# Side-chain replacements in a minibinder against a Bacteroidota phosphohistidine phosphatase

The target was a phosphohistidine phosphatase from Bacteroidota.

Target sequence: MNSKTLLIMRHGKADGLIGGRKDIERPLTDLGRRRTGIIANELKKKKVLPQFIISSPAARALETAQHMAALLELDSKSMGINDDLYFKTVNDYFDALYALPDEYNNIMIVGHNPLITQFANFFLSQKIVDMPTSGLIALQSEARTWPEFVIAFKKALFYLIPKNLENEKTKP

Starting binder: SKKEERREKAAKKMEEVLERYAKETKNEEMKEKLEKLIKIIRKIRREGVDNKELQEEFLEELEKYVEFLQEVYEEE

A model of the two together, with the target as the first chain:
Amino acid sequence: MNSKTLLIMRHGKADGLIGGRKDIERPLTDLGRRRTGIIANELKKKKVLPQFIISSPAARALETAQHMAALLELDSKSMGINDDLYFKTVNDYFDALYALPDEYNNIMIVGHNPLITQFANFFLSQKIVDMPTSGLIALQSEARTWPEFVIAFKKALFYLIPKNLENEKTKP
Amino acid sequence: SKKEERREKAAKKMEEVLERYAKETKNEEMKEKLEKLIKIIRKIRREGVDNKELQEEFLEELEKYVEFLQEVYEEE
């Protein structure tokens, strides 16, 4: 009856460990913010929009999710933080998915390599080697619940890489 | 804990979905893979949803099942 769409996104480009701050506090760069905007704009063009965004607590992931939510015109109640998405296990990504209300049909998870790539690859026959920052893959399935989504057949709708979208050329 | 409670609810829902799929499918190989997943999820529910070895076993068999689905649907 309803299609469920899962958007799996790696956080945008972040500052390095300059200044001695903790890894979790590394913020999103201006480049990371711009490339997140390119991805948000593409989601609008494709009309594949999340109703809810789950993010890791790391500053770079949360800022990516916040920027995405603002650009997609989601309110603050359409976002959540899951502490277990910060460098624990791939099973914690599945747990985050299972905890979602079943009435949400379109959701986004923002997380970190290598686990975000491993999580996406569970659902893909053609594996992603290393999801780039601000990279996003969209998976869709006919499923009534999120546990059902995991075992139902899924189509990969698209895989967005910000550099490919920046490097498109138009003929003069 | 709330995390444990969420996992228990998810495991129950997962078992119900797997059982439904196993009853509905006409593909014998798919049914066998679903029954393997059902056995593991039942162990998880009996022995504890935080059992890391069983969680890893479930994910390993889930990956095999998902790869099988991709091959079946790509031929259609």
């Amino acid at each position: 009856m309803n299609s469920k769409t899962l958007l799996i996104m790696r956080h945008g480009k972040a500052d390095g460990l300059i200044g001695g701050r903790k890894d979790i506090e590394r913020p999103l760069t201006d480049l990371g913010r711009r490339r997140t905007g390119i991805i948000a704009n593409e989601l609008k063009k494709k009309k594949v929009l999340p109703q809810f965004i789950i993010s890791s607590p790391a500053a770079r992931a949360l800022e990516t999710a916040q920027h995405m939510a603002a650009l997609l015109e989601l309110d603050s109640k359409s976002m959540g933080i899951n502490d277990d998405l910060y460098f624990k296990t791939v099973n914690d990504y599945f747990d985050a998915l299972y905890a979602l209300p079943d009435e949400y049909n379109n959701i986004m998870i923002v997380g970190h390599n290598p686990l975000i790539t491993q999580f996406a690859n569970f659902f893909l026959s053609q594996k992603i080697v290393d999801m780039p920052t601000s990279g996003l893959i969209a998976l869709q399935s006919e499923a009534r619940t999120w546990p059902e989504f995991v075992i139902a057949f899924k189509k990969a709708l698209f895989y967005l890489i910000p550099k490919n979208l920046e490097n498109e050329k138009t003929k003069p | 804990s709330k995390k444990e409670e969420r996992r228990e609810k998810a495991a129950k829902k997962m078992e119900e979905v797997l059982e439904r799929y196993a009853k509905e499918t006409k593909n014998e190989e798919m049914k066998e893979k679903l029954e393997k997943l059902i056995k593991i999820i039942r162990k998880i529910r009996r022995e504890g949803v935080d059992n890391k070895e069983l969680q890893e076993e479930f994910l390993e068999e889930l990956e095999k099942y998902v790869e099988f689905l991709q091959e079946v649907y790509e031929e259609e």

All structures and outcomes described here were computed, not measured.

## K13V+L18M+L69Y

The model suggested that K13V+L18M+L69Y did not affect recognition of the target, so the starting binder remained the template for further replacements. In binder helix 1, V13 gave up a salt bridge to target D102, while M18 still lay against target I151. In helix 3, Y69 gained hydrogen bonds to target K154 and the backbone of A152. Gains and losses may have cancelled.

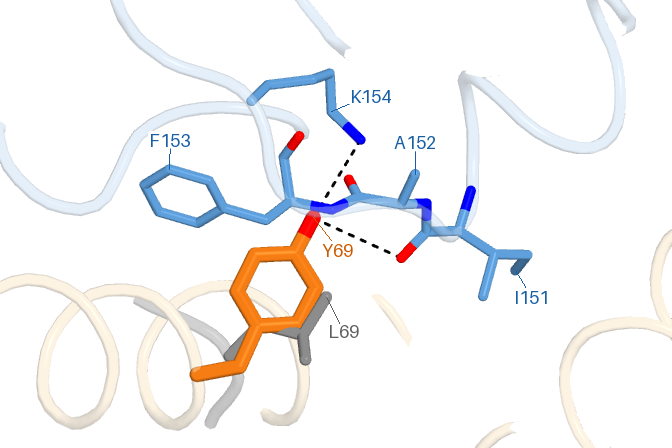
L69Y near target I151, A152, F153 and K154, with the old side chain gray, the new one orange and target residues blue. Throughout, dashed lines are the polar contacts of just the one model drawn; some don't hold up in repeat predictions, and the text doesn't count them.

## R20K+Y21H+Q70L

The variant R20K+Y21H+Q70L was classed as reducing predicted affinity and was dropped. K20 lost the salt bridge to target E148 but stayed near the like charge of target R144, whereas H21 preserved tyrosine's contacts. L70 reached target F153, but its hydrocarbon side chain could not keep glutamine's hydrogen bond to the target's F123 backbone.

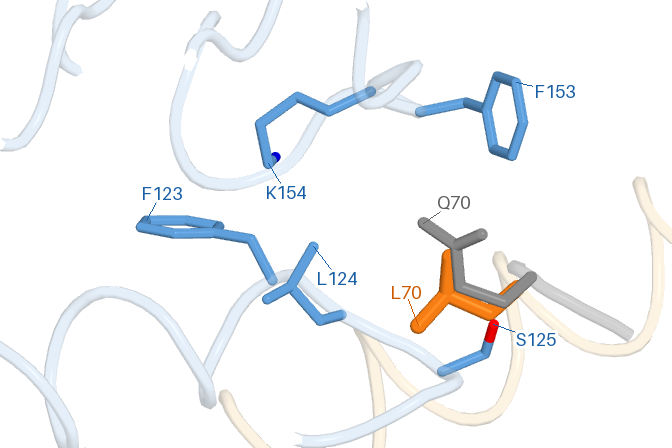
Q70L beside target F123, S125 and F153.

## K33L+V66I+Y73M

The binder was changed by K33L+V66I+Y73M, and enhanced binding was predicted. This variant became the template. Position 33, in helix 2, made no lasting target contact either way. The larger I66 rested on target F123 instead of F122, and M73 retained the contact with target F153.

Nearby, binder L62 and L69 picked up target F94 and F153, respectively, and binder Y65 gained a hydrogen bond to the target's I151 backbone. Helix 3 may have seated better, although no single replacement could be credited.

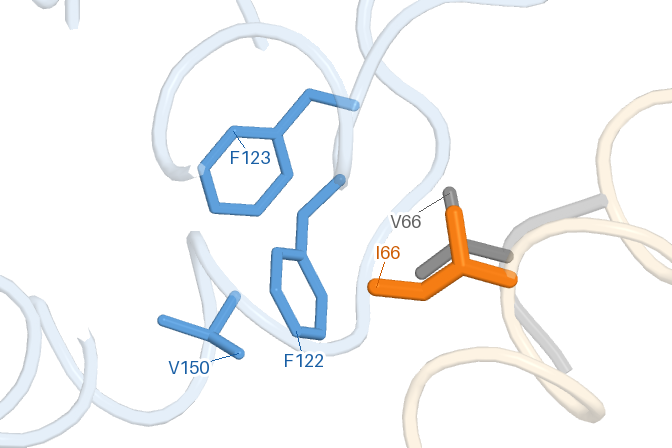
V66I among target F122, F123 and V150.

## Y21L+Y65F+E74N

The complex bearing Y21L+Y65F+E74N was predicted to be far looser than the template's, and the variant was discarded. Three hydrogen bonds disappeared: binder Y21 to target E148, Y65 to the target's I151 backbone, and E74 to target S125. Both tyrosines had also packed against target I151, which L21 and F65 only grazed. Tyrosine offers a ring and a hydroxyl together, and this patch seemed to use both.

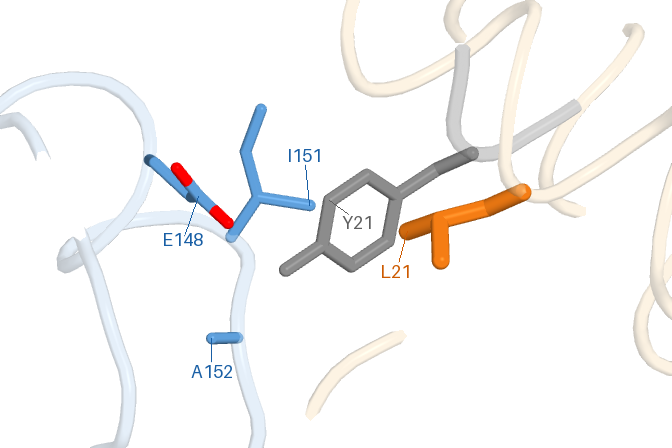
Y21L near target E148, I151 and A152.

## V17L+Y65R+L69I

The model suggested that V17L+Y65R+L69I greatly hindered recognition, so the template stood. L17 exchanged target I151 for P147, R65 found no stable partner, and I69 lost target F153. The binder shifted, and its L18 also left target I151. Stripping the cover from that hydrophobic side chain was a plausible cause.

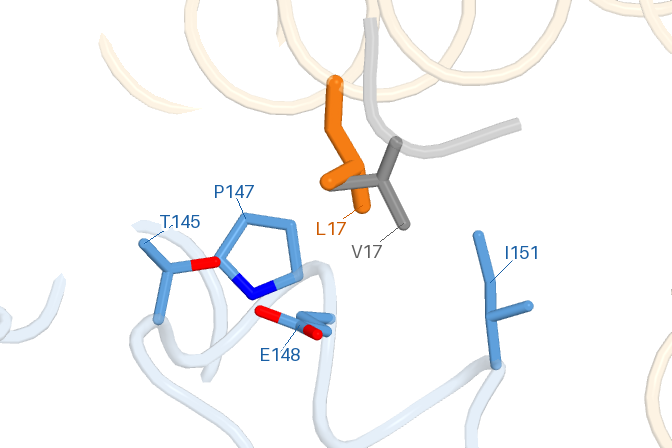
V17L beside target P147, E148 and I151.

## E63F+Y65S+I66L

Predicted affinity placed E63F+Y65S+I66L in the reducing class, and it was set aside. F63 kept target F122 and added K127, while L66 moved from target F123 to F122. S65 lost both of tyrosine's interactions with target I151. Serine has a hydroxyl too, but probably could not reach far enough to use it.

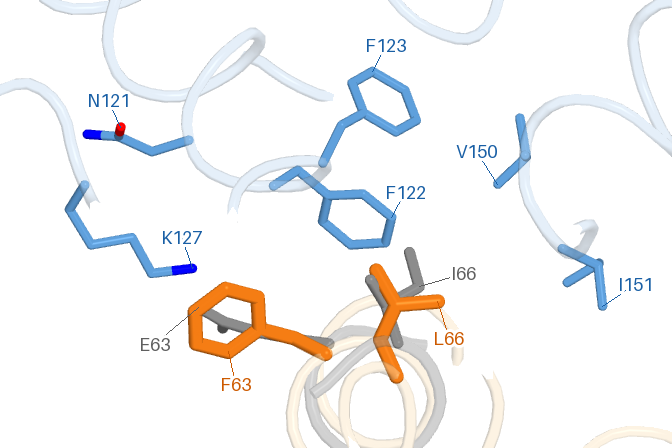
I66L and E63F near target F122, F123 and K127.

## R7Q+A10P+M73I

With R7Q+A10P+M73I, the expected consequence was impaired binding, and the template was kept. Neutral Q7 replaced a salt bridge to target D95 with a hydrogen bond to that residue's backbone. P10 and I73 still touched target Y98 and F153, respectively, but proline lacks the amide hydrogen that a helix needs. Lost charge pairing or a strained helix 1 could have been responsible.

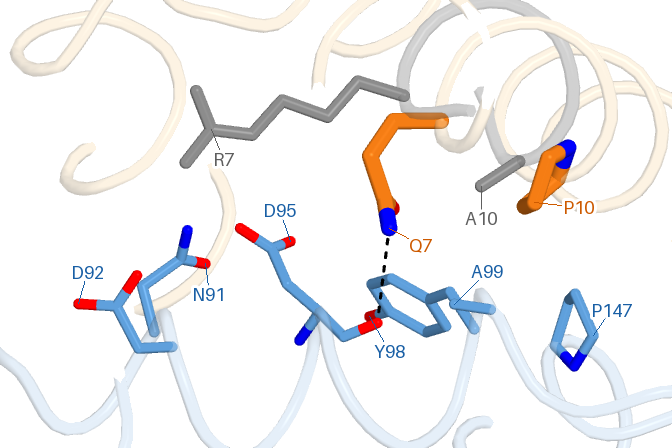
R7Q and A10P near target D92, D95 and Y98.

## R6T+M14H+L62F

The variant carrying R6T+M14H+L62F likely formed a looser complex than the template and went no further. T6 gained packing against target Y98 and A99. H14 hydrogen-bonded to target Y98 but lost V150, and F62 left target F94 for F122 and I151. Rigid rings may have fitted this hydrophobic center less well than flexible methionine and leucine.

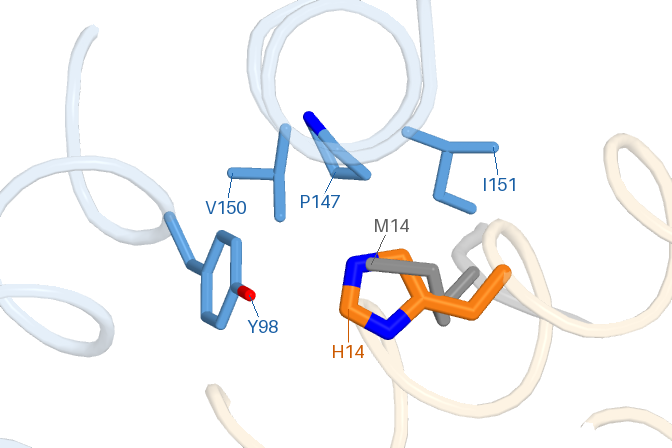
M14H among target Y98, P147, V150 and I151.

## K13R+Q55R+Q70N

The model suggested that K13R+Q55R+Q70N enhanced recognition, and this variant became the template. R13 preserved the salt bridge to target D102 and the packing on P147. R55, in helix 3, kept its association with target N91 and added a salt bridge to D95. The shorter N70 stopped packing on target S125 but still hydrogen-bonded to the F123 backbone. Extra positive charge beside an acidic patch was an appealing explanation, though it was not tested alone.

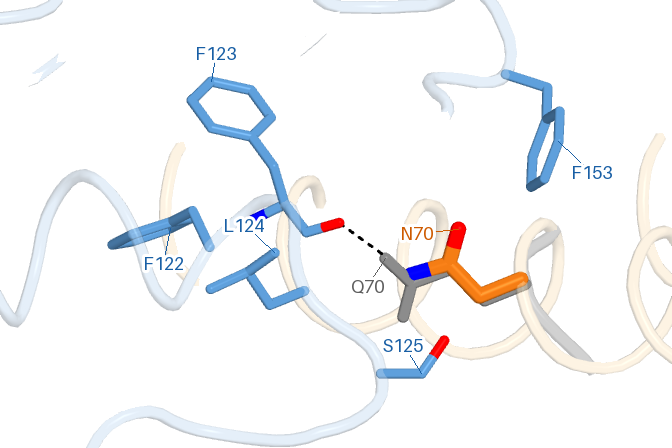
Q70N near target F123, L124 and S125.

## R6Q+E8M+E63Q

The variant R6Q+E8M+E63Q was classed as neutral for predicted affinity and was not adopted. Position 6 still only brushed target A99, and position 8 stayed out of the interface. Q63 lay against target F122 just as glutamate had, suggesting that this contact did not require a charge.

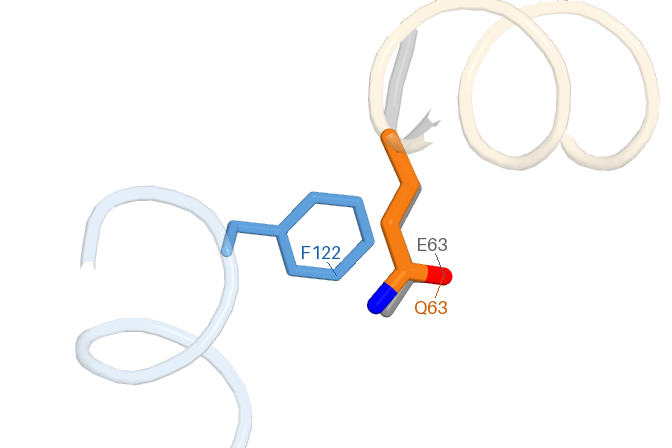
E63Q against target F122.

## R6K+L18E+F58Y

After R6K+L18E+F58Y, no net effect on binding was predicted, leaving the template unchanged. K6 and Y58 remained marginal to target A99 and Y98, respectively. E18 largely withdrew from target I151, and binder M14 lost its packing on target P147, V150 and I151. The contacts did not explain why these losses were tolerated.

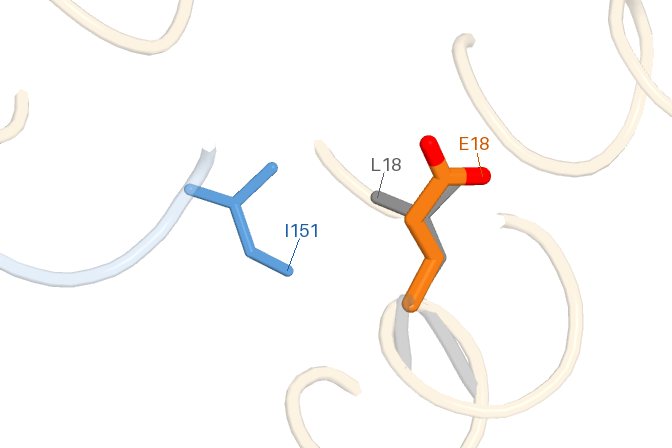
L18E near target I151.

## R6Y+E56D+L59P

The complex with R6Y+E56D+L59P was expected to be much looser than the template's, so these replacements were abandoned. Y6 settled on target A99, and D56 lost only a glancing contact with target N91. L59 had packed against target N91, F94 and F122, but P59 scarcely reached F122. Binder L62 also lost target F94 and V150, consistent with proline distorting helix 3.

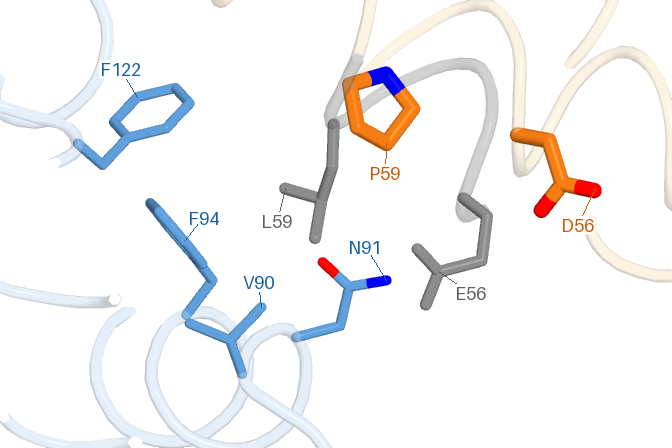
L59P and E56D near target N91, F94 and F122.

## R7F+R55M+E56Q

The model suggested that R7F+R55M+E56Q hindered recognition, and the template was retained. F7 packed on target Y98 but surrendered salt bridges to D92 and D95. M55 lost its own bridge to target D95 and most contact with N91, while Q56 made no steady contact. Hydrophobic side chains were probably poor substitutes for arginine opposite these carboxylates.

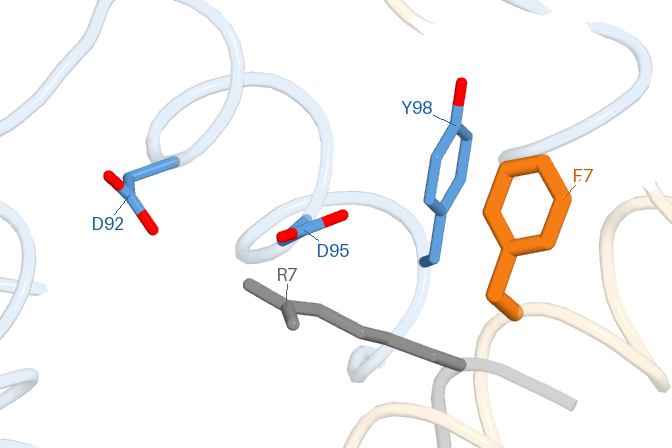
R7F near target D92, D95 and Y98.

## E8M+E16A+R20E

In the prediction, E8M+E16A+R20E was affinity-neutral, and it was not carried forward. Positions 8 and 16 had no persistent target contact before or after. R20 had paired with target E148 while sitting near R144, and E20 paired with R144 instead. With both charges on offer, the reversal apparently traded one salt bridge for another.

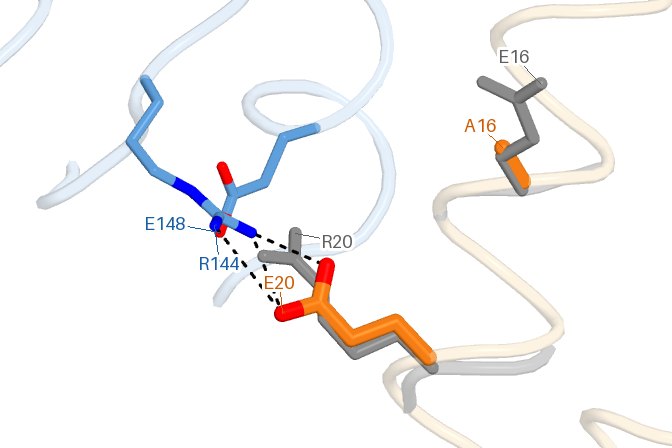
R20E and E16A, shown with target R144 and E148.

## L59F+E63D+I66V

The binder received L59F+E63D+I66V, with impairment as the computed result, and the template stayed. F59 kept leucine's partners and added target V90, D63 remained on target F122, and V66 returned from target F123 to F122. However, binder L62 lost target F94 and binder M14 lost target V150. The larger ring may have displaced neighbors, or the smaller valine may have undone useful packing.

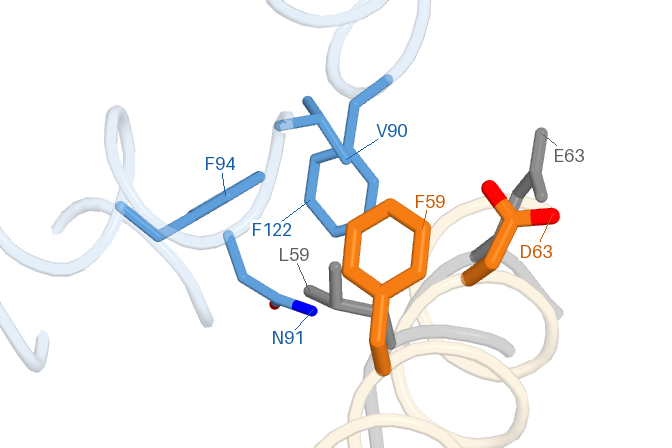
L59F and E63D near target V90, F94 and F122.

## R7Y+L62K+N70L

The complex bearing R7Y+L62K+N70L was likely far looser than the template's, according to the model, and the variant was dropped. Y7 packed on target D95 and A99 but lost both salt bridges. K62 hydrogen-bonded to target Y98 while leaving F94 and V150, bringing a charge into a largely hydrophobic region. L70 spread across target L124, S125 and F153 but lost the bond to the F123 backbone. The new contacts apparently could not repay these losses.

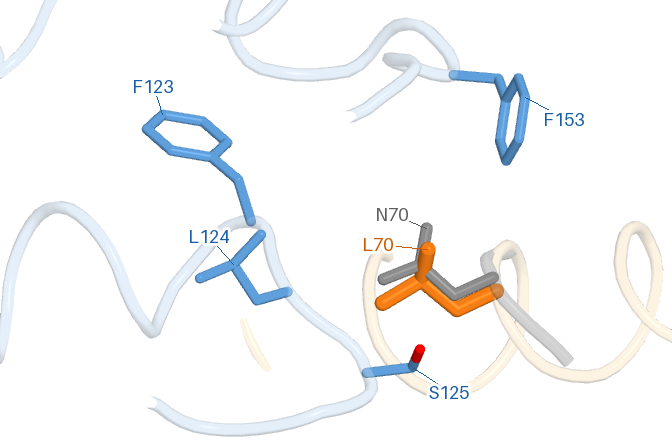
N70L beside target F123, L124, S125 and F153.

## The final design

The best design overall combined K33L+V66I+Y73M with K13R+Q55R+Q70N. It was predicted to bind better than the starting binder, with a confidently modelled interface.

Final binder: SKKEERREKAAKRMEEVLERYAKETKNEEMKELLEKLIKIIRKIRREGVDNKELREEFLEELEKYIEFLNEVMEEE

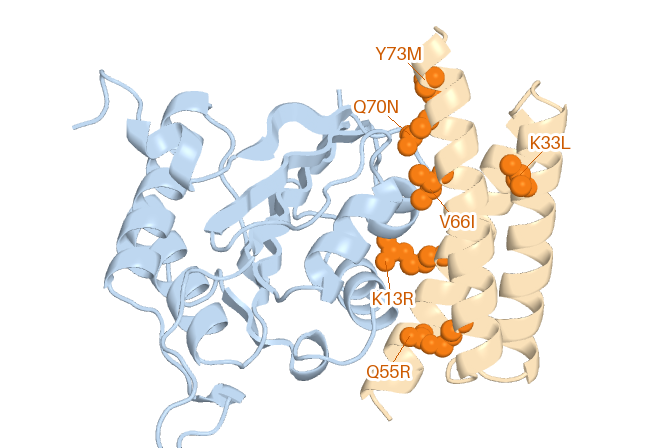
The final complex, with the target pale blue, the binder pale orange and side chains differing from the start as orange spheres.

## What this target wants from a binder

The predictions favored a hydrophobic center presented by helices 1 and 3, although replacements always came in groups, so individual preferences remained inferences. Binder M14 covered target Y98, P147, V150 and I151, while aliphatic L59, L62 and I66 together met target F94, F122, F123 and V150. Binder V17, Y21 and Y65 surrounded target I151, and L69 and M73 lay on target F153. Every variant that replaced Y21 or Y65 had poorer predicted binding.

Around this center, the predictions favored positive side chains at binder positions 7, 13 and 55, facing target D92, D95 and D102, and an amide at 70 for the target's F123 backbone. Binder positions 6, 8, 16 and 18 appeared tolerant, position 20 accepted arginine or glutamate, and position 63 accepted glutamate or glutamine.

The predictions argued against proline within the contacting helices, rings at binder positions 14, 59 and 62, a charge at 62, and exchanging the polar interactions at 7, 55 and 70 for hydrophobic bulk.